# Mutating a nanobody against a NusG-like domain

The target is a NusG-like N-terminal domain-containing protein from a Psychroflexus species. The site consists mostly of strands, with adjoining loops, and is rich in aromatic and other nonpolar side chains.

Target sequence: MKKILNLKVFWYALHTNSRAEKQVHERLQKQGYESFLPLMTTIKQWSDRKKKVVAPLISSFVFLQATPKDLLAVVKTQGVVGVFKAFRQTRHCSRR

Starting nanobody (VHH) sequence: QVQLQESGGGLVQAGGSLRLSCAASGSISSILLYGWYRQAPGKEREFVAAILDDGYTFYADSVKGRFTISRDNAKNTVYLQMNSLKPEDTAVYYCAVFDGGGGPKFYWGQGTQVTVSS

This is the structural model for those sequences.
């Protein structure tokens, strides 16, 4: 059972330092992990002009699809506070 | 693909209550969370509440204690019970889901208007 779970790909919510969501997402992608940071584009009125502002939909979280073994390296990533949650929905790794 | 349909918005006096519903259909077996967001005229769309697949909930500070998010797993429907409504709660309320299947994506509903009169 333990070996089978380490081959399965799970979704995780990672808790990040405040305002570090984009940096954590980029760091995880550079390490080869499949991370996801949902973003929201809004328009703020700034003086007499409008400015697009892009911000995370859910503050202080980055979503990660990985195996449980990957978490050992993932939690060491700068800006990651820890694993908040493992989602019960799973996808098996492709055989290659 | 996920399709979302909000309902339950309307006009209500301050101190009143409304219950919003969001029914999800389509490829819904891989939804990881449901959320509610709102956007008032001239303001940014802001987070209101979310519920995860295990029932864990999050709330914006501005609505804690007044709003309750809940889910009916059998109907694939999420609810937002809004009590003690204030004029500041006036906004279009959007349902959103995070689908973790295939290519992960957020899906948005069309929104439902909530207007709170003083």
């Amino acid at each position: 059972m333990k070996k089978i779970l380490n081959l399965k790909v799970f979704w995780y919510a990672l808790h990040t330092n405040s305002r570090a969501e984009k940096q954590v997402h980029e760091r995880l992608q550079k390490q080869g992990y499949e991370s996801f940071l949902p973003l929201m584009t809004t328009i703020k009125q700034w003086s007499d002009r409008k400015k697009k502002v892009v911000a995370p939909l859910i503050s202080s979280f980055v979503f990660l699809q990985a195996t449980p073994k990957d978490l050992l390296a993932v939690v060491k990533t700068q800006g990651v506070v820890g694993v908040f949650k493992a989602f019960r929905q799973t996808r098996h790794c492709s055989r290659r | 693909q996920v399709q979302l349909q909000e309902s339950g918005g309307g006009l209500v006096q301050a101190g009143g209550s409304l219950r919003l519903s969001c029914a999800a259909s389509g490829s819904i077996s891989s939804i990881l969370l449901y959320g509610w967001y709102r956007q008032a005229p001239g303001k940014e769309r802001e987070f209101v509440a979310a519920i995860l697949d295990d029932g864990y909930t999050f709330y914006a500070d501005s609505v804690k204690g007044r709003f309750t998010i809940s889910r009916d797993n059998a109907k694939n429907t999420v609810y937002l019970q809004m009590n003690s409504l204030k004029p500041e709660d006036t906004a279009v309320y959007y349902c959103a889901v995070f689908d973790g299947g295939g290519g992960p994506k957020f899906y948005w509903g069309q929104g439902t208007q909530v207007t709170v009169s003083s």

Every structure and outcome here is computed, and none has been tested by experiment. Each step mutates the parent, meaning the best nanobody so far, and is compared with it. Residues are numbered sequentially along each chain, without an antibody numbering scheme.

## p.Phe106Asn

What does p.Phe106Asn do to binding?

It impairs predicted binding. In the parent, Phe106 of CDR3 rests against the target's Phe36, Pro38 and Leu57. The variant cannot be placed reliably, perhaps because this parent depends on the ring to cover that nonpolar patch.

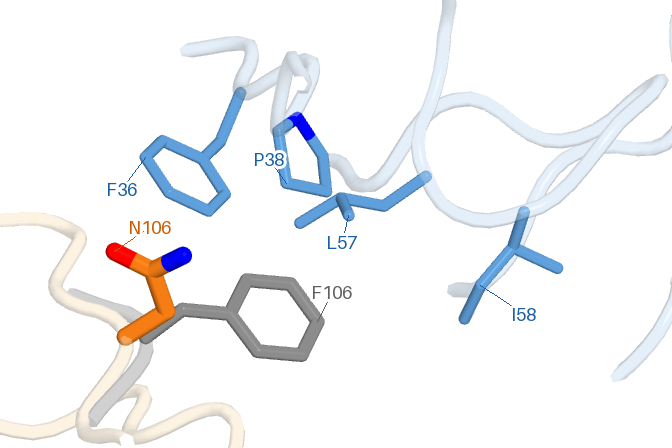
p.Phe106Asn is laid onto the parent's pose, with the old side chain gray, the new one orange, and target Phe36, Pro38, Leu57 and Ile58 blue. Dashes in these pictures mark polar contacts in a single prediction; some don't hold up in repeat predictions, and the text doesn't count them.

## p.Leu32Phe + p.Leu52Ile + p.Tyr56Leu

Is binding enhanced by p.Leu32Phe + p.Leu52Ile + p.Tyr56Leu?

No, it is predicted to diminish. Leu32 of CDR1 meets target Trp11, Phe87 and Gln89. In CDR2, Leu52 meets target Lys85 and Phe87, and Tyr56 meets target Phe84. Reshaping all three leaves the binding mode uncertain, and no single mutation can be blamed.

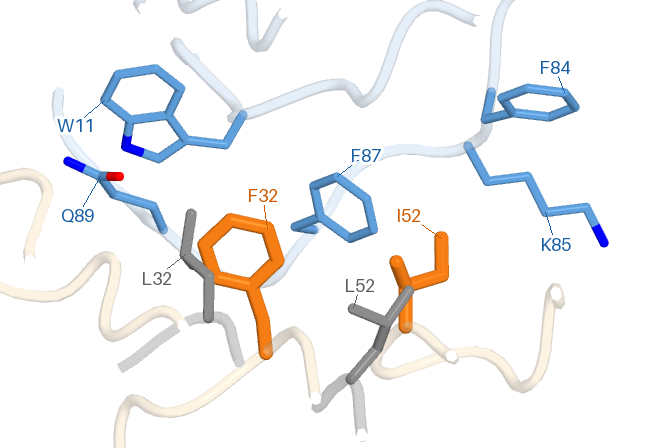
p.Leu32Phe + p.Leu52Ile is shown with target Trp11, Phe84, Lys85, Phe87 and Gln89.

## p.Ser30Ala

Could you say whether p.Ser30Ala is a favourable change?

It is predicted to be neutral, so the parent stays. Serine and alanine at this CDR1 position both only graze target Gln89, suggesting that the hydroxyl contributes little.

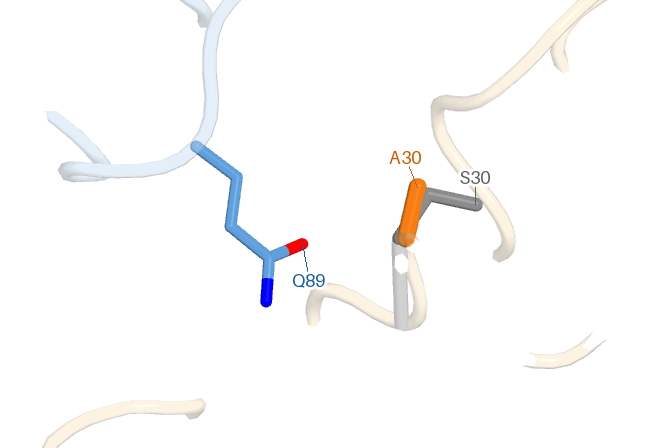
p.Ser30Ala is shown with target Gln89.

## p.Tyr56Phe + p.Gly100Arg + p.Phe106Trp

Gain, loss or no change from p.Tyr56Phe + p.Gly100Arg + p.Phe106Trp?

A predicted loss, with no dependable placement. Binder Tyr56, beside target Phe84, loses its hydroxyl. Gly100 of CDR3, whose backbone hydrogen-bonds to target Trp11, acquires a long charged side chain, and the ring at 106 grows. Crowding is plausible, but the effects cannot be separated.

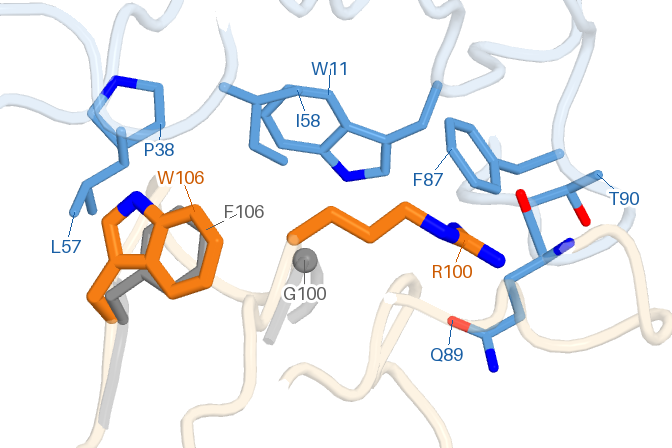
p.Gly100Arg + p.Phe106Trp is laid onto the parent's pose near target Trp11, Pro38, Leu57 and Phe87.

## p.Ser29Arg + p.Ser30Arg + p.Phe58Tyr

What verdict would you give p.Ser29Arg + p.Ser30Arg + p.Phe58Tyr?

Unfavourable; modelled binding goes down. The parent's Ser29 backbone hydrogen-bonds to target Gln89, which Ser30 brushes, while Phe58 of CDR2 lies against target Phe61 and Phe84. The variant's position is unresolved. Either bulky charges in CDR1 or a hydroxyl among the aromatic rings could be responsible.

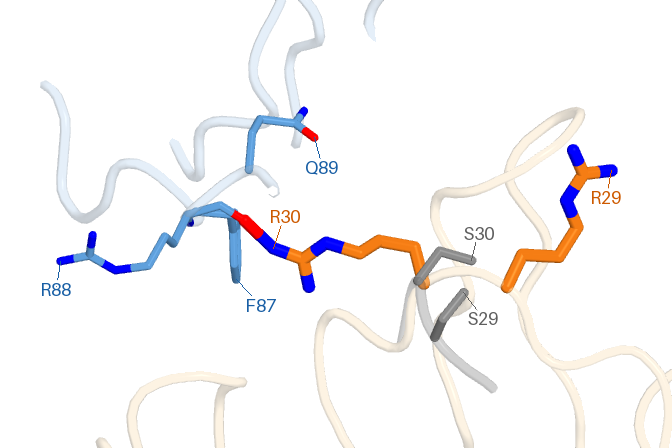
p.Ser29Arg + p.Ser30Arg is shown with target Phe87, Arg88 and Gln89.

## p.Lys105Thr

Should I prioritize p.Lys105Thr when choosing binders to make?

There is no particular reason to; expected binding is about the same. Lys105 of CDR3 only skims target Phe36, and threonine makes no lasting contact. The neighbouring Phe106 loses its own contact with that ring, at little apparent cost. The parent is kept.

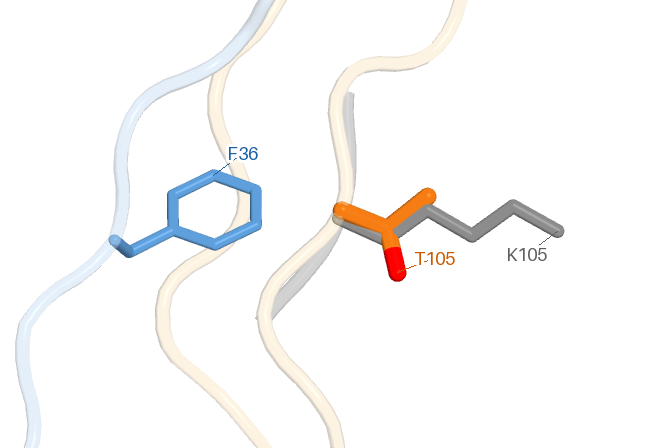
p.Lys105Thr is shown with target Phe36.

## p.Leu52Gln

How does p.Leu52Gln affect binding?

It weakens predicted binding. Leu52 sits against target Lys85 and Phe87, and with glutamine no clear binding mode emerges. A polar amide is probably a poorer partner for an aromatic ring and lysine's hydrocarbon stem.

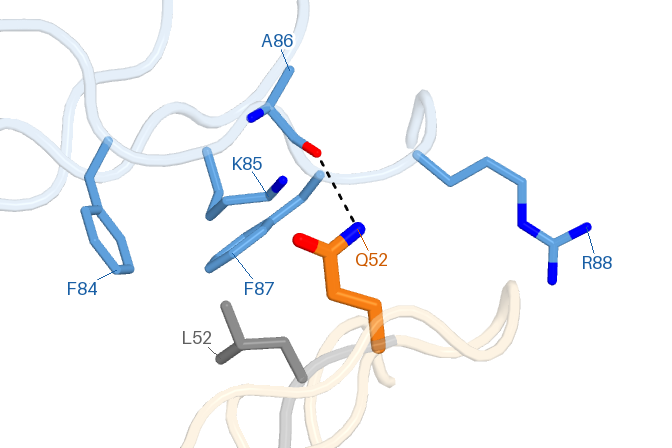
p.Leu52Gln is shown with target Phe84 through Arg88.

## p.Phe98His

Does p.Phe98His enhance binding?

No, computed binding is diminished. Phe98 of CDR3 nestles among target Trp11, Phe36 and Phe63, whereas the variant finds no trustworthy fit. Histidine keeps a ring, but its polar nitrogens may lack partners in this hydrophobic cluster.

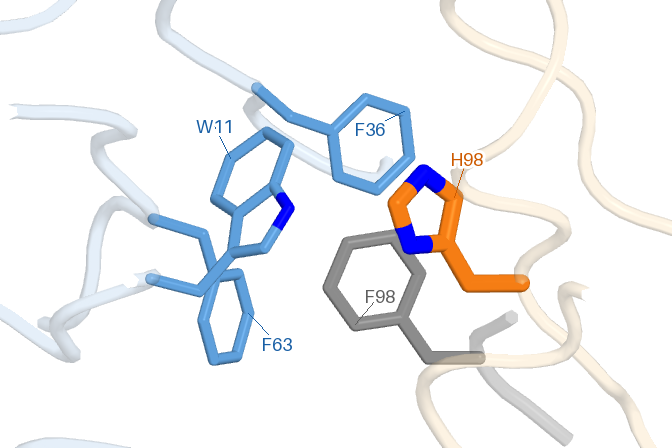
p.Phe98His is shown with target Trp11, Phe36 and Phe63.

## p.Asp54Lys

Would you call p.Asp54Lys favourable for binding?

No, the prediction is unfavourable. Asp54 of CDR2 forms a salt bridge with target Lys85. Reversing the charge removes that pairing and likely adds repulsion, which could explain why the variant cannot be positioned with confidence.

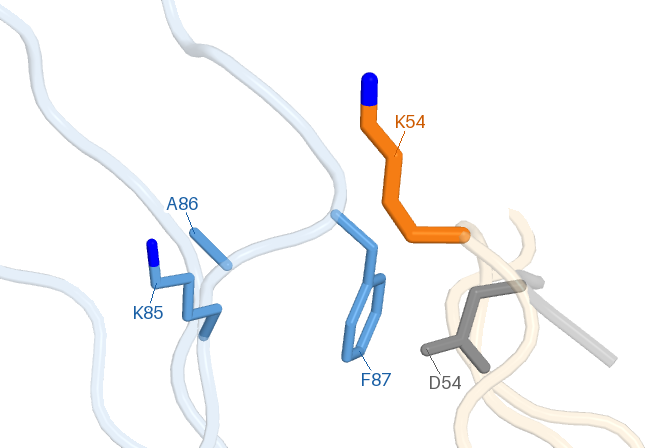
p.Asp54Lys is shown with target Lys85, Ala86 and Phe87.

## p.Leu52Gly

Does p.Leu52Gly bring a gain, a loss or no change?

A loss in predicted binding. Glycine has no side chain to replace leucine against target Lys85 and Phe87, and it may also loosen CDR2. The arrangement of the complex becomes uncertain.

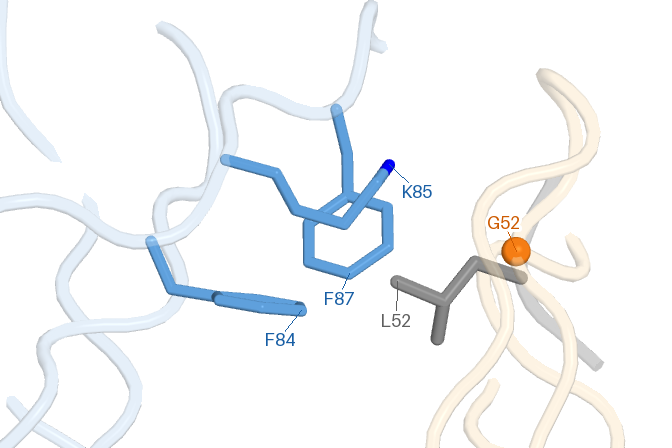
p.Leu52Gly is shown with target Phe84, Lys85 and Phe87.

## p.Leu52Phe

What is the verdict on p.Leu52Phe?

Favourable; predicted binding goes up, and this variant becomes the parent. Phe52 keeps leucine's contacts with target Lys85 and Phe87 and also reaches Phe84. Elsewhere, binder Leu33 gains contact with target Phe63. Taken with the glutamine and glycine results, this suggests that position 52 rewards a large nonpolar surface.

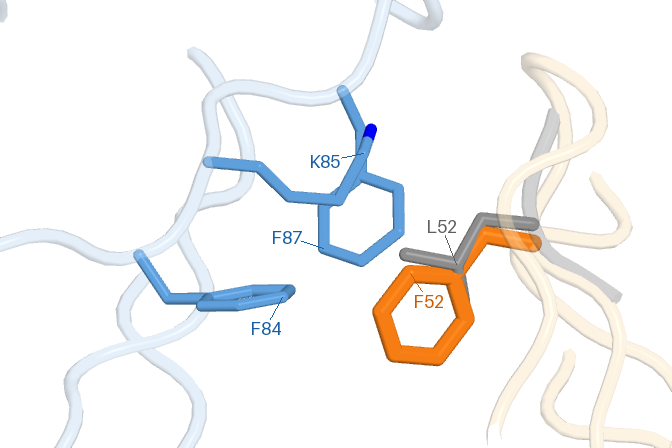
p.Leu52Phe is shown with target Phe84, Lys85 and Phe87.

## p.Leu32Met + p.Phe98Val + p.Phe106Tyr

Does p.Leu32Met + p.Phe98Val + p.Phe106Tyr deserve priority?

Yes; expected binding rises, and all three mutations carry forward. Met32 keeps target Trp11 and Phe87 and trades Gln89 for Phe63. The smaller Val98 retains target Phe36 and Phe63 but gives up Trp11. Tyr106 keeps target Phe36 and Pro38, exchanges Leu57 for Leu39, and hydrogen-bonds to the Leu39 backbone.

Binder Asp54 also gains packing against target Lys85, while binder Leu33 loses target Phe63. Methionine's flexibility and the new hydrogen bond may help, but this step isolates neither.

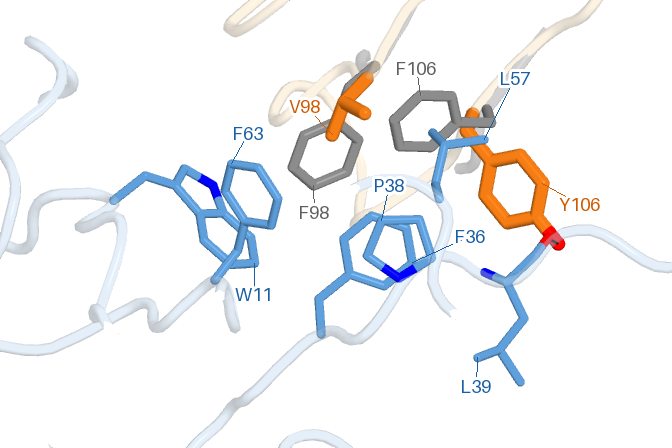
p.Phe98Val + p.Phe106Tyr is shown with target Trp11, Phe36, Pro38, Leu39, Leu57 and Phe63.

## p.Met32Ile + p.Leu33Phe + p.Tyr56Asn

What happens to binding with p.Met32Ile + p.Leu33Phe + p.Tyr56Asn?

It is predicted to be severely impaired, and no convincing complex results. Branched isoleucine replaces the flexible methionine among target Trp11, Phe63 and Phe87. Leu33, scarcely touching target Ile58, grows bulkier, and position 56 loses the ring that meets target Phe84. Any of these could upset the fit.

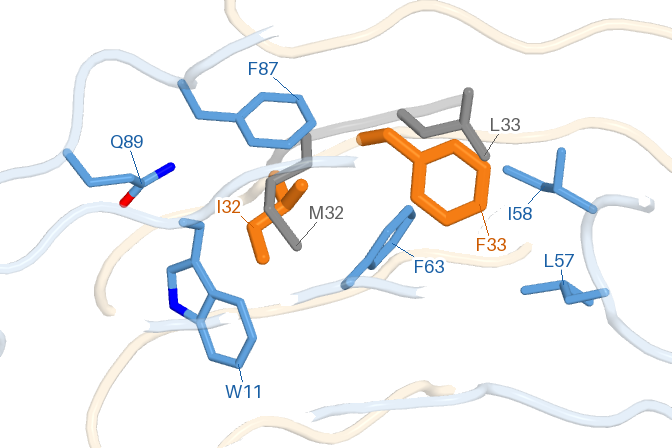
p.Met32Ile + p.Leu33Phe is shown with target Trp11, Ile58, Phe63 and Phe87.

## p.Tyr106Asn

Is binding enhanced by p.Tyr106Asn?

Yes, modelled binding is enhanced, making this the new parent. Asn106 preserves the hydrogen bond to the target's Leu39 backbone and the contact with Pro38. It gives up packing against target Phe36 and Leu39 but meets Leu57. Binder Val98 now reaches target Pro38, and framework Glu44 gains a salt bridge with target Lys44 and contact with Val53.

Asparagine here fares worse in the starting design, where it replaces phenylalanine. Its value therefore seems to depend on the mutations acquired since.

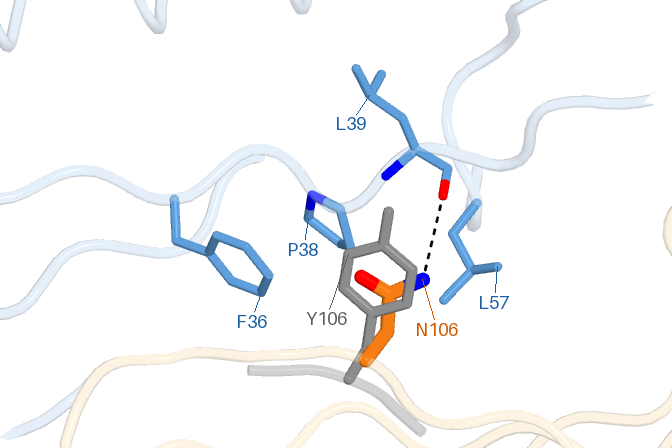
p.Tyr106Asn is shown with target Phe36, Pro38, Leu39 and Leu57.

## p.Ser29Asp

Could you tell me whether p.Ser29Asp is favourable?

It is predicted to be neither favourable nor harmful, and is not kept. In this parent Ser29 has no persistent contact with the target, and aspartate makes none either.

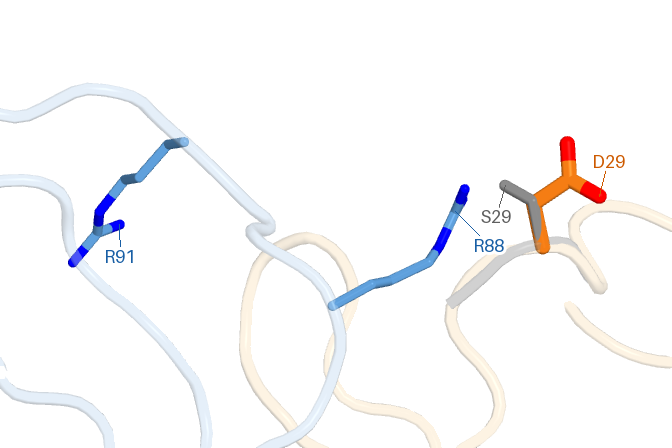
p.Ser29Asp is shown with target Arg88 and Arg91.

## p.Val98Phe

Gain, loss or no change from p.Val98Phe?

A large predicted loss. Val98 fits against target Phe36, Pro38 and Phe63, and restoring the original ring leaves no reliable binding mode. Phe98 is tolerated alongside Phe106, yet both variants pairing it with Asn106 fare worse. Possibly the arrangement that suits Asn106 leaves too little room for the ring.

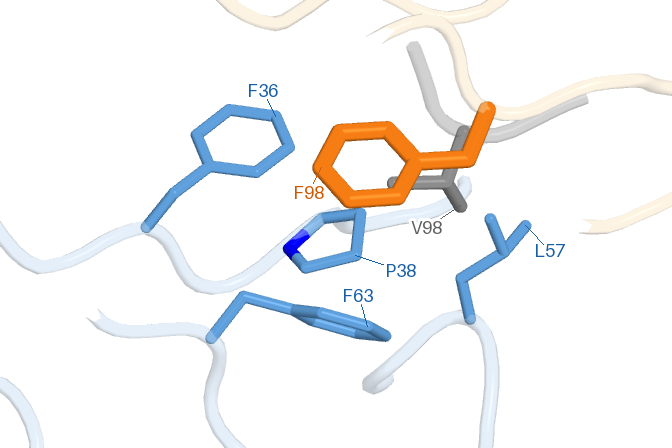
p.Val98Phe is shown with target Phe36, Pro38, Leu57 and Phe63.

## Which design comes out best?

The best carries p.Leu32Met + p.Leu52Phe + p.Phe98Val + p.Phe106Asn. Its predicted binding is far better than the starting design's, and its interface is modelled with confidence.

Final sequence: QVQLQESGGGLVQAGGSLRLSCAASGSISSIMLYGWYRQAPGKEREFVAAIFDDGYTFYADSVKGRFTISRDNAKNTVYLQMNSLKPEDTAVYYCAVVDGGGGPKNYWGQGTQVTVSS

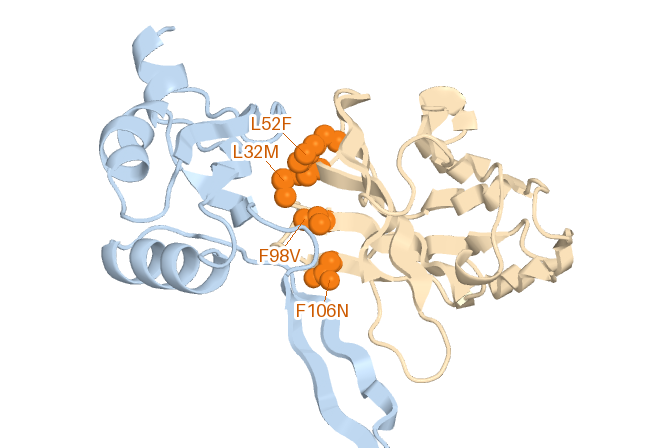
The final complex shows the target in pale blue, the binder in pale orange, and the side chains that differ from the start as orange spheres.

## What does this target want from a binder?

The predictions favour hydrophobic side chains sized to fit the target's aromatic face. Phenylalanine at binder position 52 covers target Phe84, Lys85 and Phe87, and also reaches Phe61 and Phe63 in the final model. Compact valine at 98 works with asparagine at 106, which hydrogen-bonds to the target's Leu39 backbone. Methionine fits at 32 and aromatic rings at 56 and 58, although none of these three positions is tested alone.

Around that core, the favoured design pairs binder Asp53 and Asp54 with target Lys85, and binder Glu44 with target Lys44. Its Gly100 backbone and Pro104 engage target Trp11, while framework Tyr37 and Trp108 cover target Met40 and Leu57. The single mutations at binder positions 29, 30 and 105 make little difference.

The predictions argue against glutamine or glycine at binder position 52, lysine at 54, histidine at 98, and Phe98 combined with Asn106. They favour choosing positions 98 and 106 together.